# Minibinder substitutions against a Ceratobasidiaceae effector protein

The target is an effector protein from Ceratobasidiaceae.

Target sequence: MVTSPFALITTALAATTLVTANHNVSFKNNCGQKISPLIKNTANGVTYRGGALSTGGSSSSSVPENWPSGIILGLRSGDAAPDCPGCTRLECDFSTAGYKNCNLSRVSGYSIPMGFSWTSGSCKGAACKSPTCPPSDAWVPGVDDGSSLRFCNVANVGLQVTFCP

Starting binder sequence: ELLLDKIFKAYGDDFTVVVMDRSDKKGRKIEIYFLDSKDDLIAMIQIILDKKGKITVKEYLFKLK

Co-folded model of the target and the binder:
């Protein structure tokens, strides 16, 4: 009696594909009205249309590691999409080579208070809480000195966007 | 006193330079940002070349130590 089973060990190599690094973007609506988040990029158009957030509501999305000319908006009911003329903006430019930067802007107008922070506490955010917030808080009409820019050199850092901070 | 002299006096070589191309259809625009060790703005130099070849240089100083 001879039993010599060849044990075929089939090693299934699972190709684990790591998701390419994206930057998480969270939204919190503290406004007294519903706000719909929107992410766009002037080169690529709209990449995220969020559903309307009730007061206290949250949602999230992501942006690619290389994200040029990024724009983040909070749309009120009746605001024109995707351009939202007259809206407060968060503007960003990210590259894979290093520094990420964002700034608020009221150059096109001001609709709601808006703020942002980074998921890293070592990097500084900003908030524009009035239609007259200073140039150090947001890009404003007639001032082009870049003082509202916020730089962050942390890998895979996320954004935390607050409407009505 | 030149902007770079002020920066070197205050920071030595302990700063980072970030160059951004902000060119649009009005012309070429290069912005040179100076950041401290915490990535906070020290200064910016803006170099503008319009379509007629005129060069404008603007300098902004936000802080010194």
């Amino acid at each position: 009696m001879v039993t010599s089973p060849f044990a075929l060990i089939t090693t299934a190599l699972a190709a684990t594909t790591l998701v390419t690094a994206n930057h998480n973007v969270s939204f919190k609506n503290n406004c007294g009205q519903k706000i719909s988040p929107l992410i766009k990029n002037t080169a690529n158009g709209v990449t995220y249309r969020g559903g309307a957030l009730s007061t206290g509501g949250s949602s999230s999305s992501s942006v690619p590691e290389n994200w040029p000319s990024g724009i983040i908006l909070g749309l009120r009911s009746g605001d024109a999409a995707p351009d939202c003329p007259g809206c407060t903006r968060l503007e960003c430019d990210f590259s894979t080579a290093g520094y990420k930067n964002c700034n608020l802007s009221r150059v096109s107008g001001y609709s709601i208070p808006m703020g942002f922070s980074w998921t890293s506490g070592s990097c500084k955010g900003a908030a524009c809480k009035s239609p007259t917030c200073p140039p150090s808080d947001a890009w404003v009409p007639g001032v082009d000195d870049g003082s509202s820019l916020r730089f962050c050199n942390v890998a895979n850092v996320g954004l935390q966007v607050t409407f009505c901070p | 006193e030149l902007l770079l002299d002020k920066i070197f006096k205050a920071y030595g070589d302990d700063f980072t330079v970030v160059v951004m191309d902000r060119s649009d259809k009005k012309g070429r625009k290069i912005e040179i940002y100076f950041l401290d060790s915490k990535d906070d703005l020290i200064a910016m130099i803006q170099i503008i070349l319009d379509k007629k070849g005129k060069i404008t240089v603007k300098e902004y100083l936000f802080k010194l130590k």

All structures and binding effects described here are computed, and would need confirming by experiment.

## The binder's sheet and its flanking loops

The first mutant combines T16→V, E31→D, D39→N and M44→K, and is predicted to bind better than the starting design. On binder strand 2, E31 sits close to the target's D144, and the shorter aspartate withdraws from that like-charge pairing. On strand 3, K44 keeps methionine's contact with target D145 and hydrogen-bonds to the backbone of D144, a bond that binder Q46 gives up. Both changes plausibly suit this acidic loop.

The binder's loop residue N39 retains a hydrogen bond to target Y99, adds one to N153 and rests against F151, while V16 on strand 1 touches Y99 as threonine did. The credit cannot be divided, and all four substitutions are carried forward.

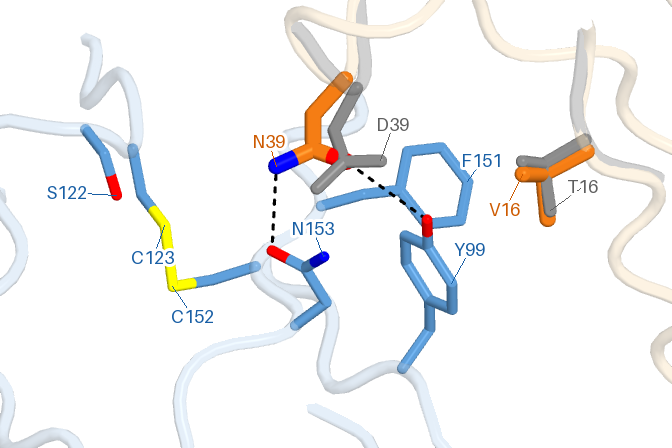
D39→N and T16→V near target Y99, F151 and N153, with old side chains in gray, new ones in orange and target residues in blue. Dashes in these pictures mark polar contacts in a single prediction; the text counts only contacts that most of the models share.

With V18→L and K29→W, predicted binding is much weaker. The mutant cannot be placed reliably on the target, so only the old contacts offer clues. Binder V18, on strand 1, lies against target Y99 and F151, and K29, on strand 2, forms a salt bridge with target D144. Leucine may crowd the rings, and tryptophan replaces a charge with bulk.

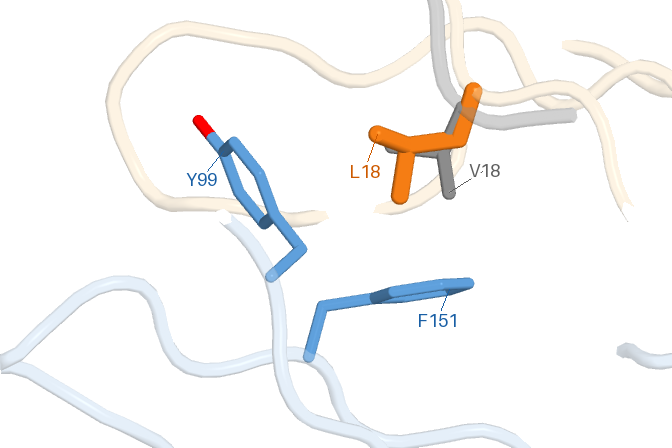
V18→L beside target Y99 and F151, with the mutant superimposed on the earlier design's pose.

Pairing V18→I with L41→F is strongly disfavored by the calculation. Binder I18 still meets target Y99 and F151, and the loop residue F41 adds target L149 to leucine's contacts with S147 and F151. Elsewhere, binder F62 loses touch with target D145. These modest changes do not explain so large a penalty, although the bigger side chains may fit less comfortably.

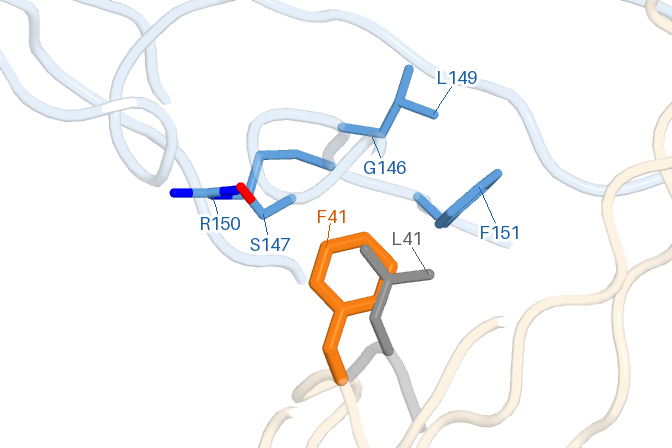
L41→F among target S147, L149 and F151.

## Facing the target's D144–S147 loop

On its own, F62→L is predicted to stabilize the complex. Leucine at this binder loop position touches target D145 and S147, just as phenylalanine does, so the differences lie elsewhere. Binder R22 gains a hydrogen bond to target N101, binder Y60 reaches target D144, and binder L41 trades target S147 for G146. The binder's M20 leaves target F151, and its K29 loses the salt bridge to D144. The smaller side chain may let the whole binder settle differently. This mutant becomes the best design so far.

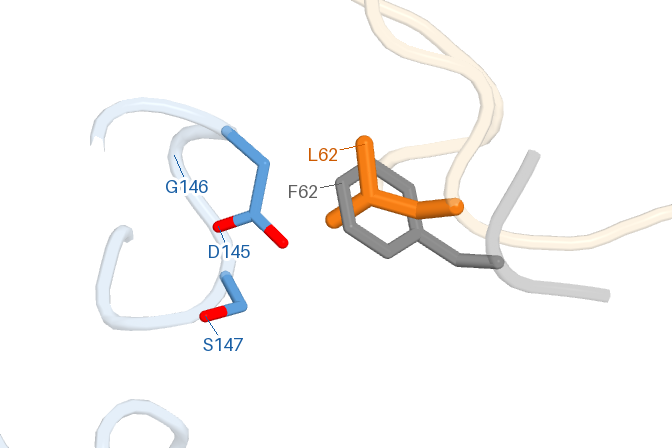
F62→L against target D145, G146 and S147.

Trimming strand 3 with K44→A weakens predicted binding. Alanine only grazes target D145 and cannot supply lysine's hydrogen bond to the D144 backbone. Binder Q46 picks that bond up, while binder R22 loses its bond to target N101. As a lone substitution, this suggests that lysine's reach and positive charge are useful beside the acidic loop, and K44 stays.

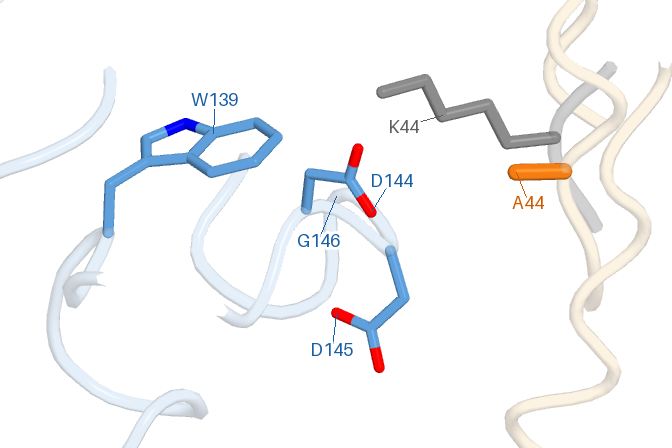
K44→A near target W139, D144 and D145.

## The binder's loops and strand 4

The calculation heavily disfavors the combination of R22→F, L35→G, N39→F and L62→I. It yields no dependable bound arrangement. In the best design so far, binder R22 pairs with target D93 and hydrogen-bonds to N101, and binder N39 bonds to target N153. Phenylalanine side chains can do neither job. Glycine also removes the strand 2 side chain that covers target Y99 and F151, and tends to loosen a sheet. Any of these could matter, as could the altered branching at position 62.

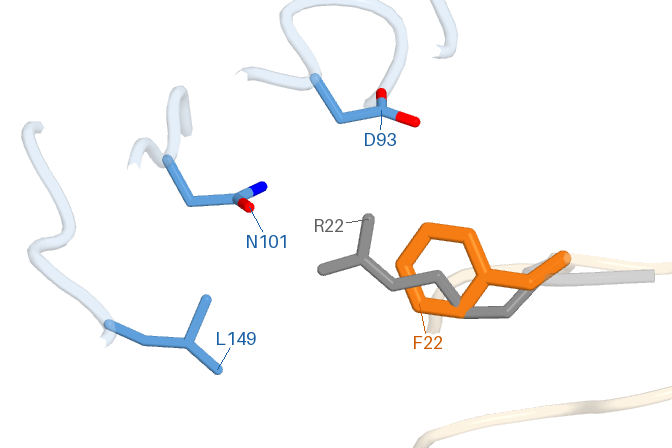
R22→F near target D93, N101 and L149, with the mutant overlaid on the earlier design's pose.

Restoring two starting residues, N39→D and K44→M, is predicted to destabilize the complex considerably. Binder D39 merely brushes target Y99, F151 and N153, without asparagine's hydrogen bond. Binder M44 lies against target D145 but cannot bond to the D144 backbone. The binder's Y60 does so instead, and its L62 slips off D145. The pair also makes the binder more negative, probably a poor match for the target's aspartates.

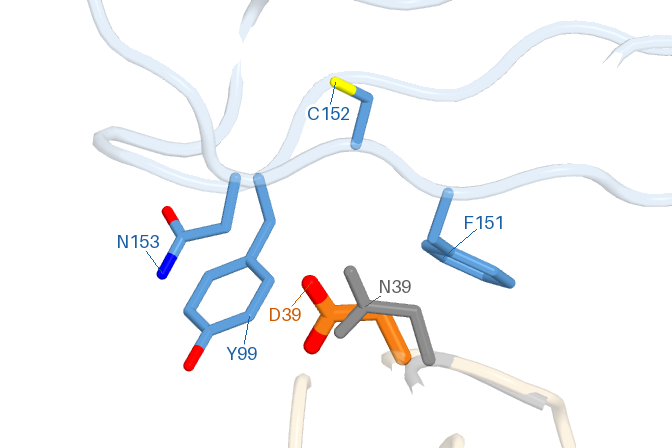
N39→D beside target Y99, F151 and N153.

The single mutant Y60→T, on binder strand 4, is predicted to bind far worse. Tyrosine spans target D144 and D145, whereas threonine reaches only D145. The effects spread: binder L62 loses target D145, and binder M20 and R22 both lose target N101. A new salt bridge from binder K44 to target D144 does not compensate. The broad ring seems to help seat the binder across the site.

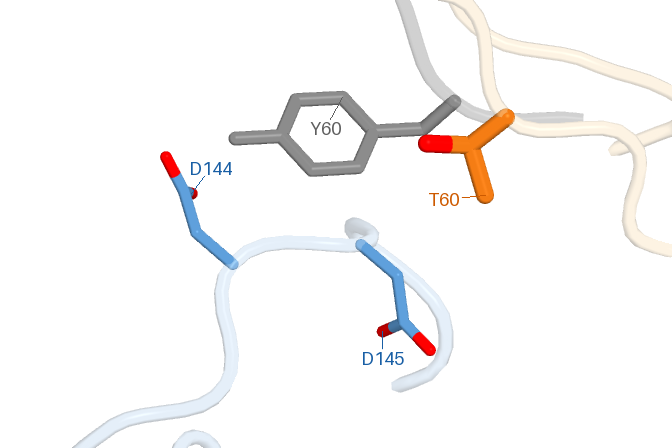
Y60→T opposite target D144 and D145.

Predicted binding also falls sharply with R22→L and L62→M, both in binder loops. No trustworthy placement emerges, so the new contacts are unknown. Leucine cannot reproduce arginine's polar bonds to target D93 and N101, and flexible methionine may sit less securely on target D145 and S147. The best design so far is unchanged.

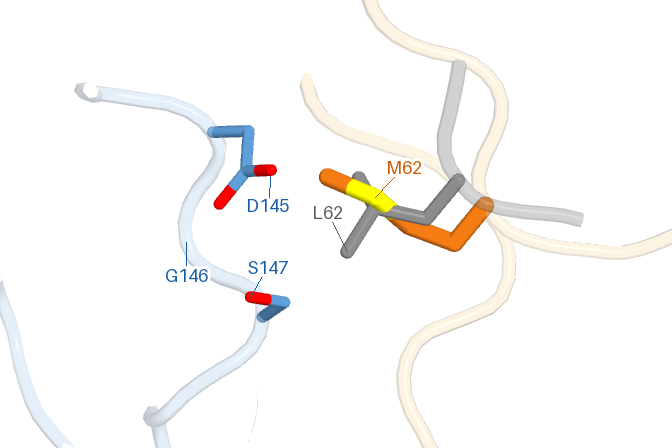
L62→M near target D145, G146 and S147.

## Around the target's D93, Y99 and N101

The mutant carrying R22→M and L35→I is disfavored by the calculation. Binder M22 makes no lasting contact, forfeiting the salt bridge to target D93 and the hydrogen bond to N101. Binder I35 still covers target Y99 and F151, and binder V18 and L41 gain contacts with target T96 and F151, respectively. The lost polar bonds are the more obvious suspect, though isoleucine's shape may contribute.

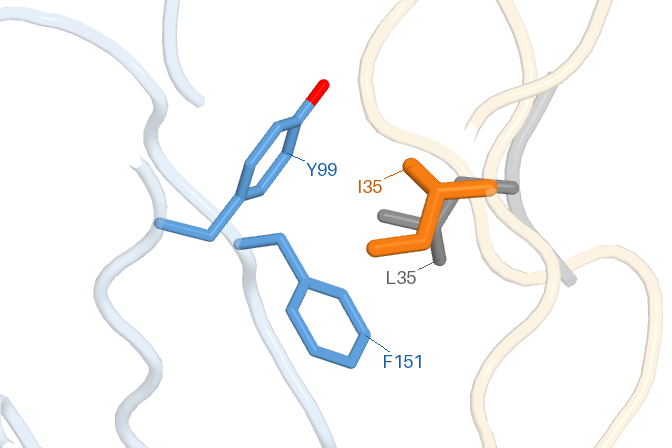
L35→I against target Y99 and F151.

Together, M20→N and R22→T are predicted to destabilize the complex. On binder strand 1, methionine leans on target T96 and N101, and asparagine exchanges this for a hydrogen bond to D93. Binder T22, short and neutral, does not engage the target. The new bond apparently cannot replace what the longer side chains provide.

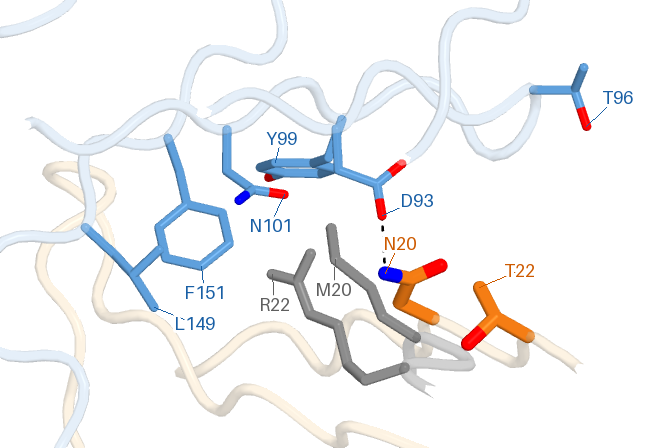
M20→N and R22→T near target D93, T96 and N101.

With M20→A, N39→D, D40→N and E59→Y, predicted binding is weaker. The binder shifts, bringing its D21 against target P68 and into hydrogen bonding with S69, while its L62 leaves target S147. Binder A20 touches target D93 instead of T96 and N101, and binder D39 turns from target F151 and N153 to Y99. Neutralizing binder D40 removes a salt bridge to target K124. Position 59, on strand 4, makes no persistent contact either way. With the pose changed, no single cause stands out.

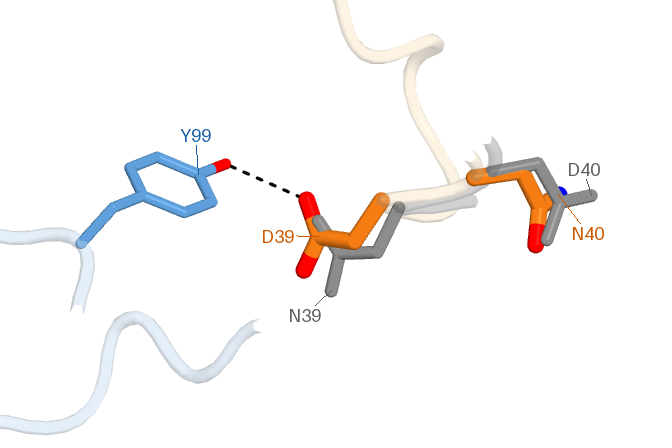
N39→D and D40→N with target Y99, the old binder superimposed on the new pose.

Combining N39→D with Y60→K gives a mutant predicted to bind much worse. Binder D39 again swaps target F151 and N153 for Y99. Binder K60 touches target D145 but not D144; as with threonine there, binder K44 gains a salt bridge to D144 and binder R22 loses its bond to target N101. Positive charge thus seems no substitute for the ring, though N39→D may share the blame.

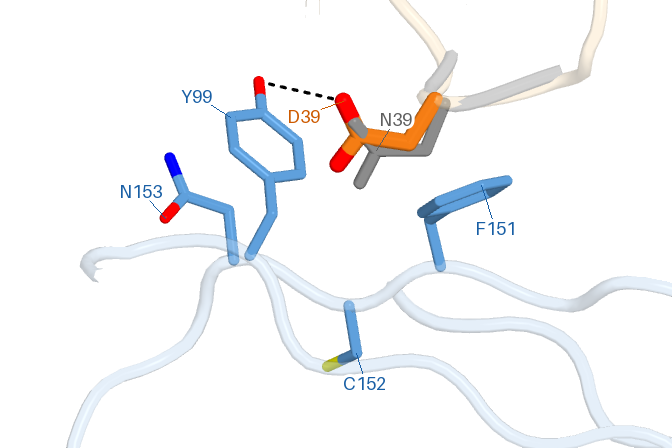
N39→D among target Y99, F151, C152 and N153.

The pair M20→Q and R22→K is favored by the calculation. Glutamine has roughly methionine's reach but ends in an amide, so binder Q20 hydrogen-bonds to target T96 and N101 while lying against D93. Binder K22 keeps the salt bridge to target D93 without arginine's bond to N101, and binder V18 gains contact with target T96. Unlike the earlier asparagine and threonine pair, this one preserves length and charge, which may explain the difference. Both substitutions join the best design so far.

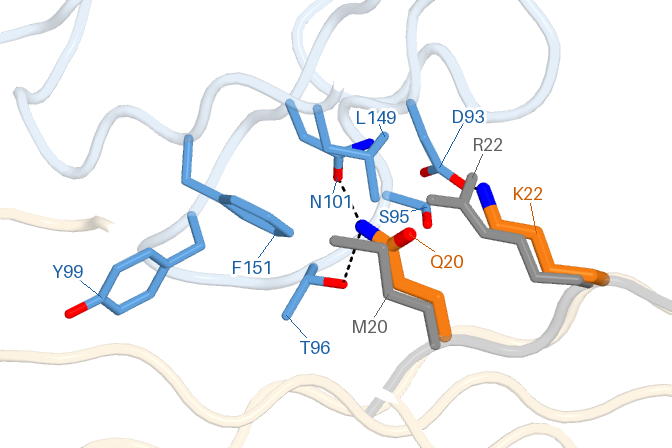
M20→Q and R22→K facing target D93, T96 and N101.

## Near the target's K124 and N153

The loop substitution K38→N leaves predicted binding essentially unchanged. This binder residue hydrogen-bonds to target K124 through its own backbone, and asparagine does the same, so the side chain probably matters little. K38 is retained.

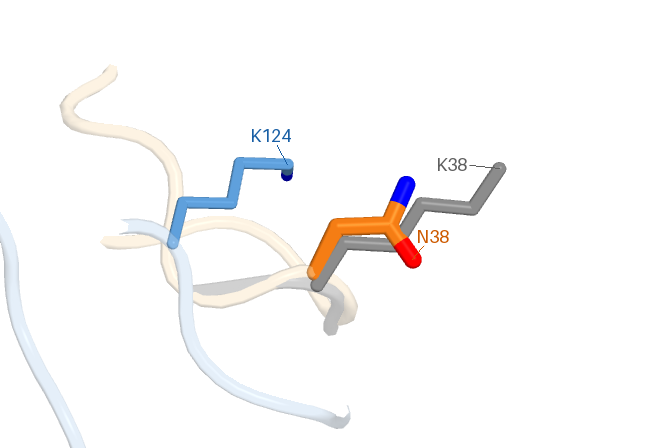
K38→N beside target K124.

Introducing Q20→N and N39→T weakens predicted binding. One methylene shorter, binder N20 loses the hydrogen bonds to target T96 and N101 and only skims D93. Binder T39 stays against target F151 but bonds to its backbone instead of to N153, and binder K22 gains a hydrogen bond to target S69. Lost reach at either substituted position could be responsible, and neither change is kept.

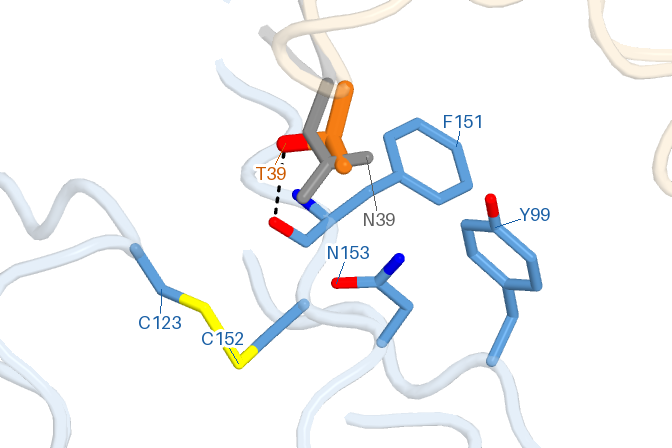
N39→T near target Y99, F151 and N153.

## The whole interface

The best design overall carries T16→V, M20→Q, R22→K, E31→D, D39→N, M44→K and F62→L. It is predicted to bind far better than the starting design, and its interface is modelled with confidence.

Final binder sequence: ELLLDKIFKAYGDDFVVVVQDKSDKKGRKIDIYFLDSKNDLIAKIQIILDKKGKITVKEYLLKLK

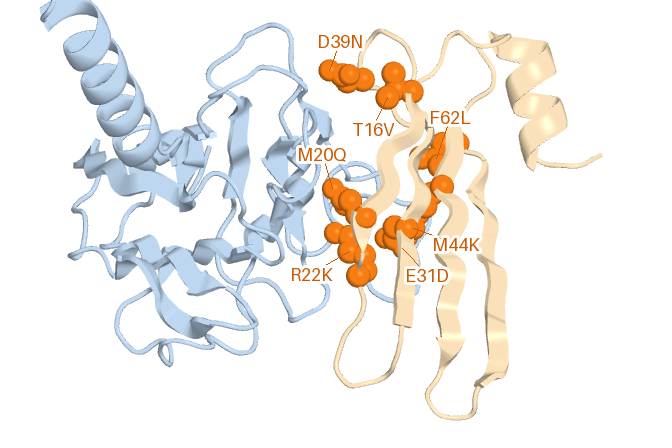
The final complex, with the target in pale blue, the binder in pale orange and side chains that differ from the start as orange spheres.

The predictions favor a hydrophobic sheet face over the target's Y99, L149 and F151, supplied by binder V16, V18, Y33 and L35. Along the target's D144–S147 loop, they favor a binder with lysine at 44, a tyrosine ring at 60 and leucine rather than phenylalanine at 62, each preference supported by a single substitution.

The remaining preferences are inferred from combined changes. The binder does best with a long amide at 20 for target T96 and N101, a positive side chain at 22 for target D93, asparagine at 39 for target N153, and an acid at 40 for target K124. The calculations argue against enlarging binder positions 18 and 41, removing the charge at 22, shortening 20, 44 or 60, returning aspartate to 39, or pointing an acidic side chain at the target's D144.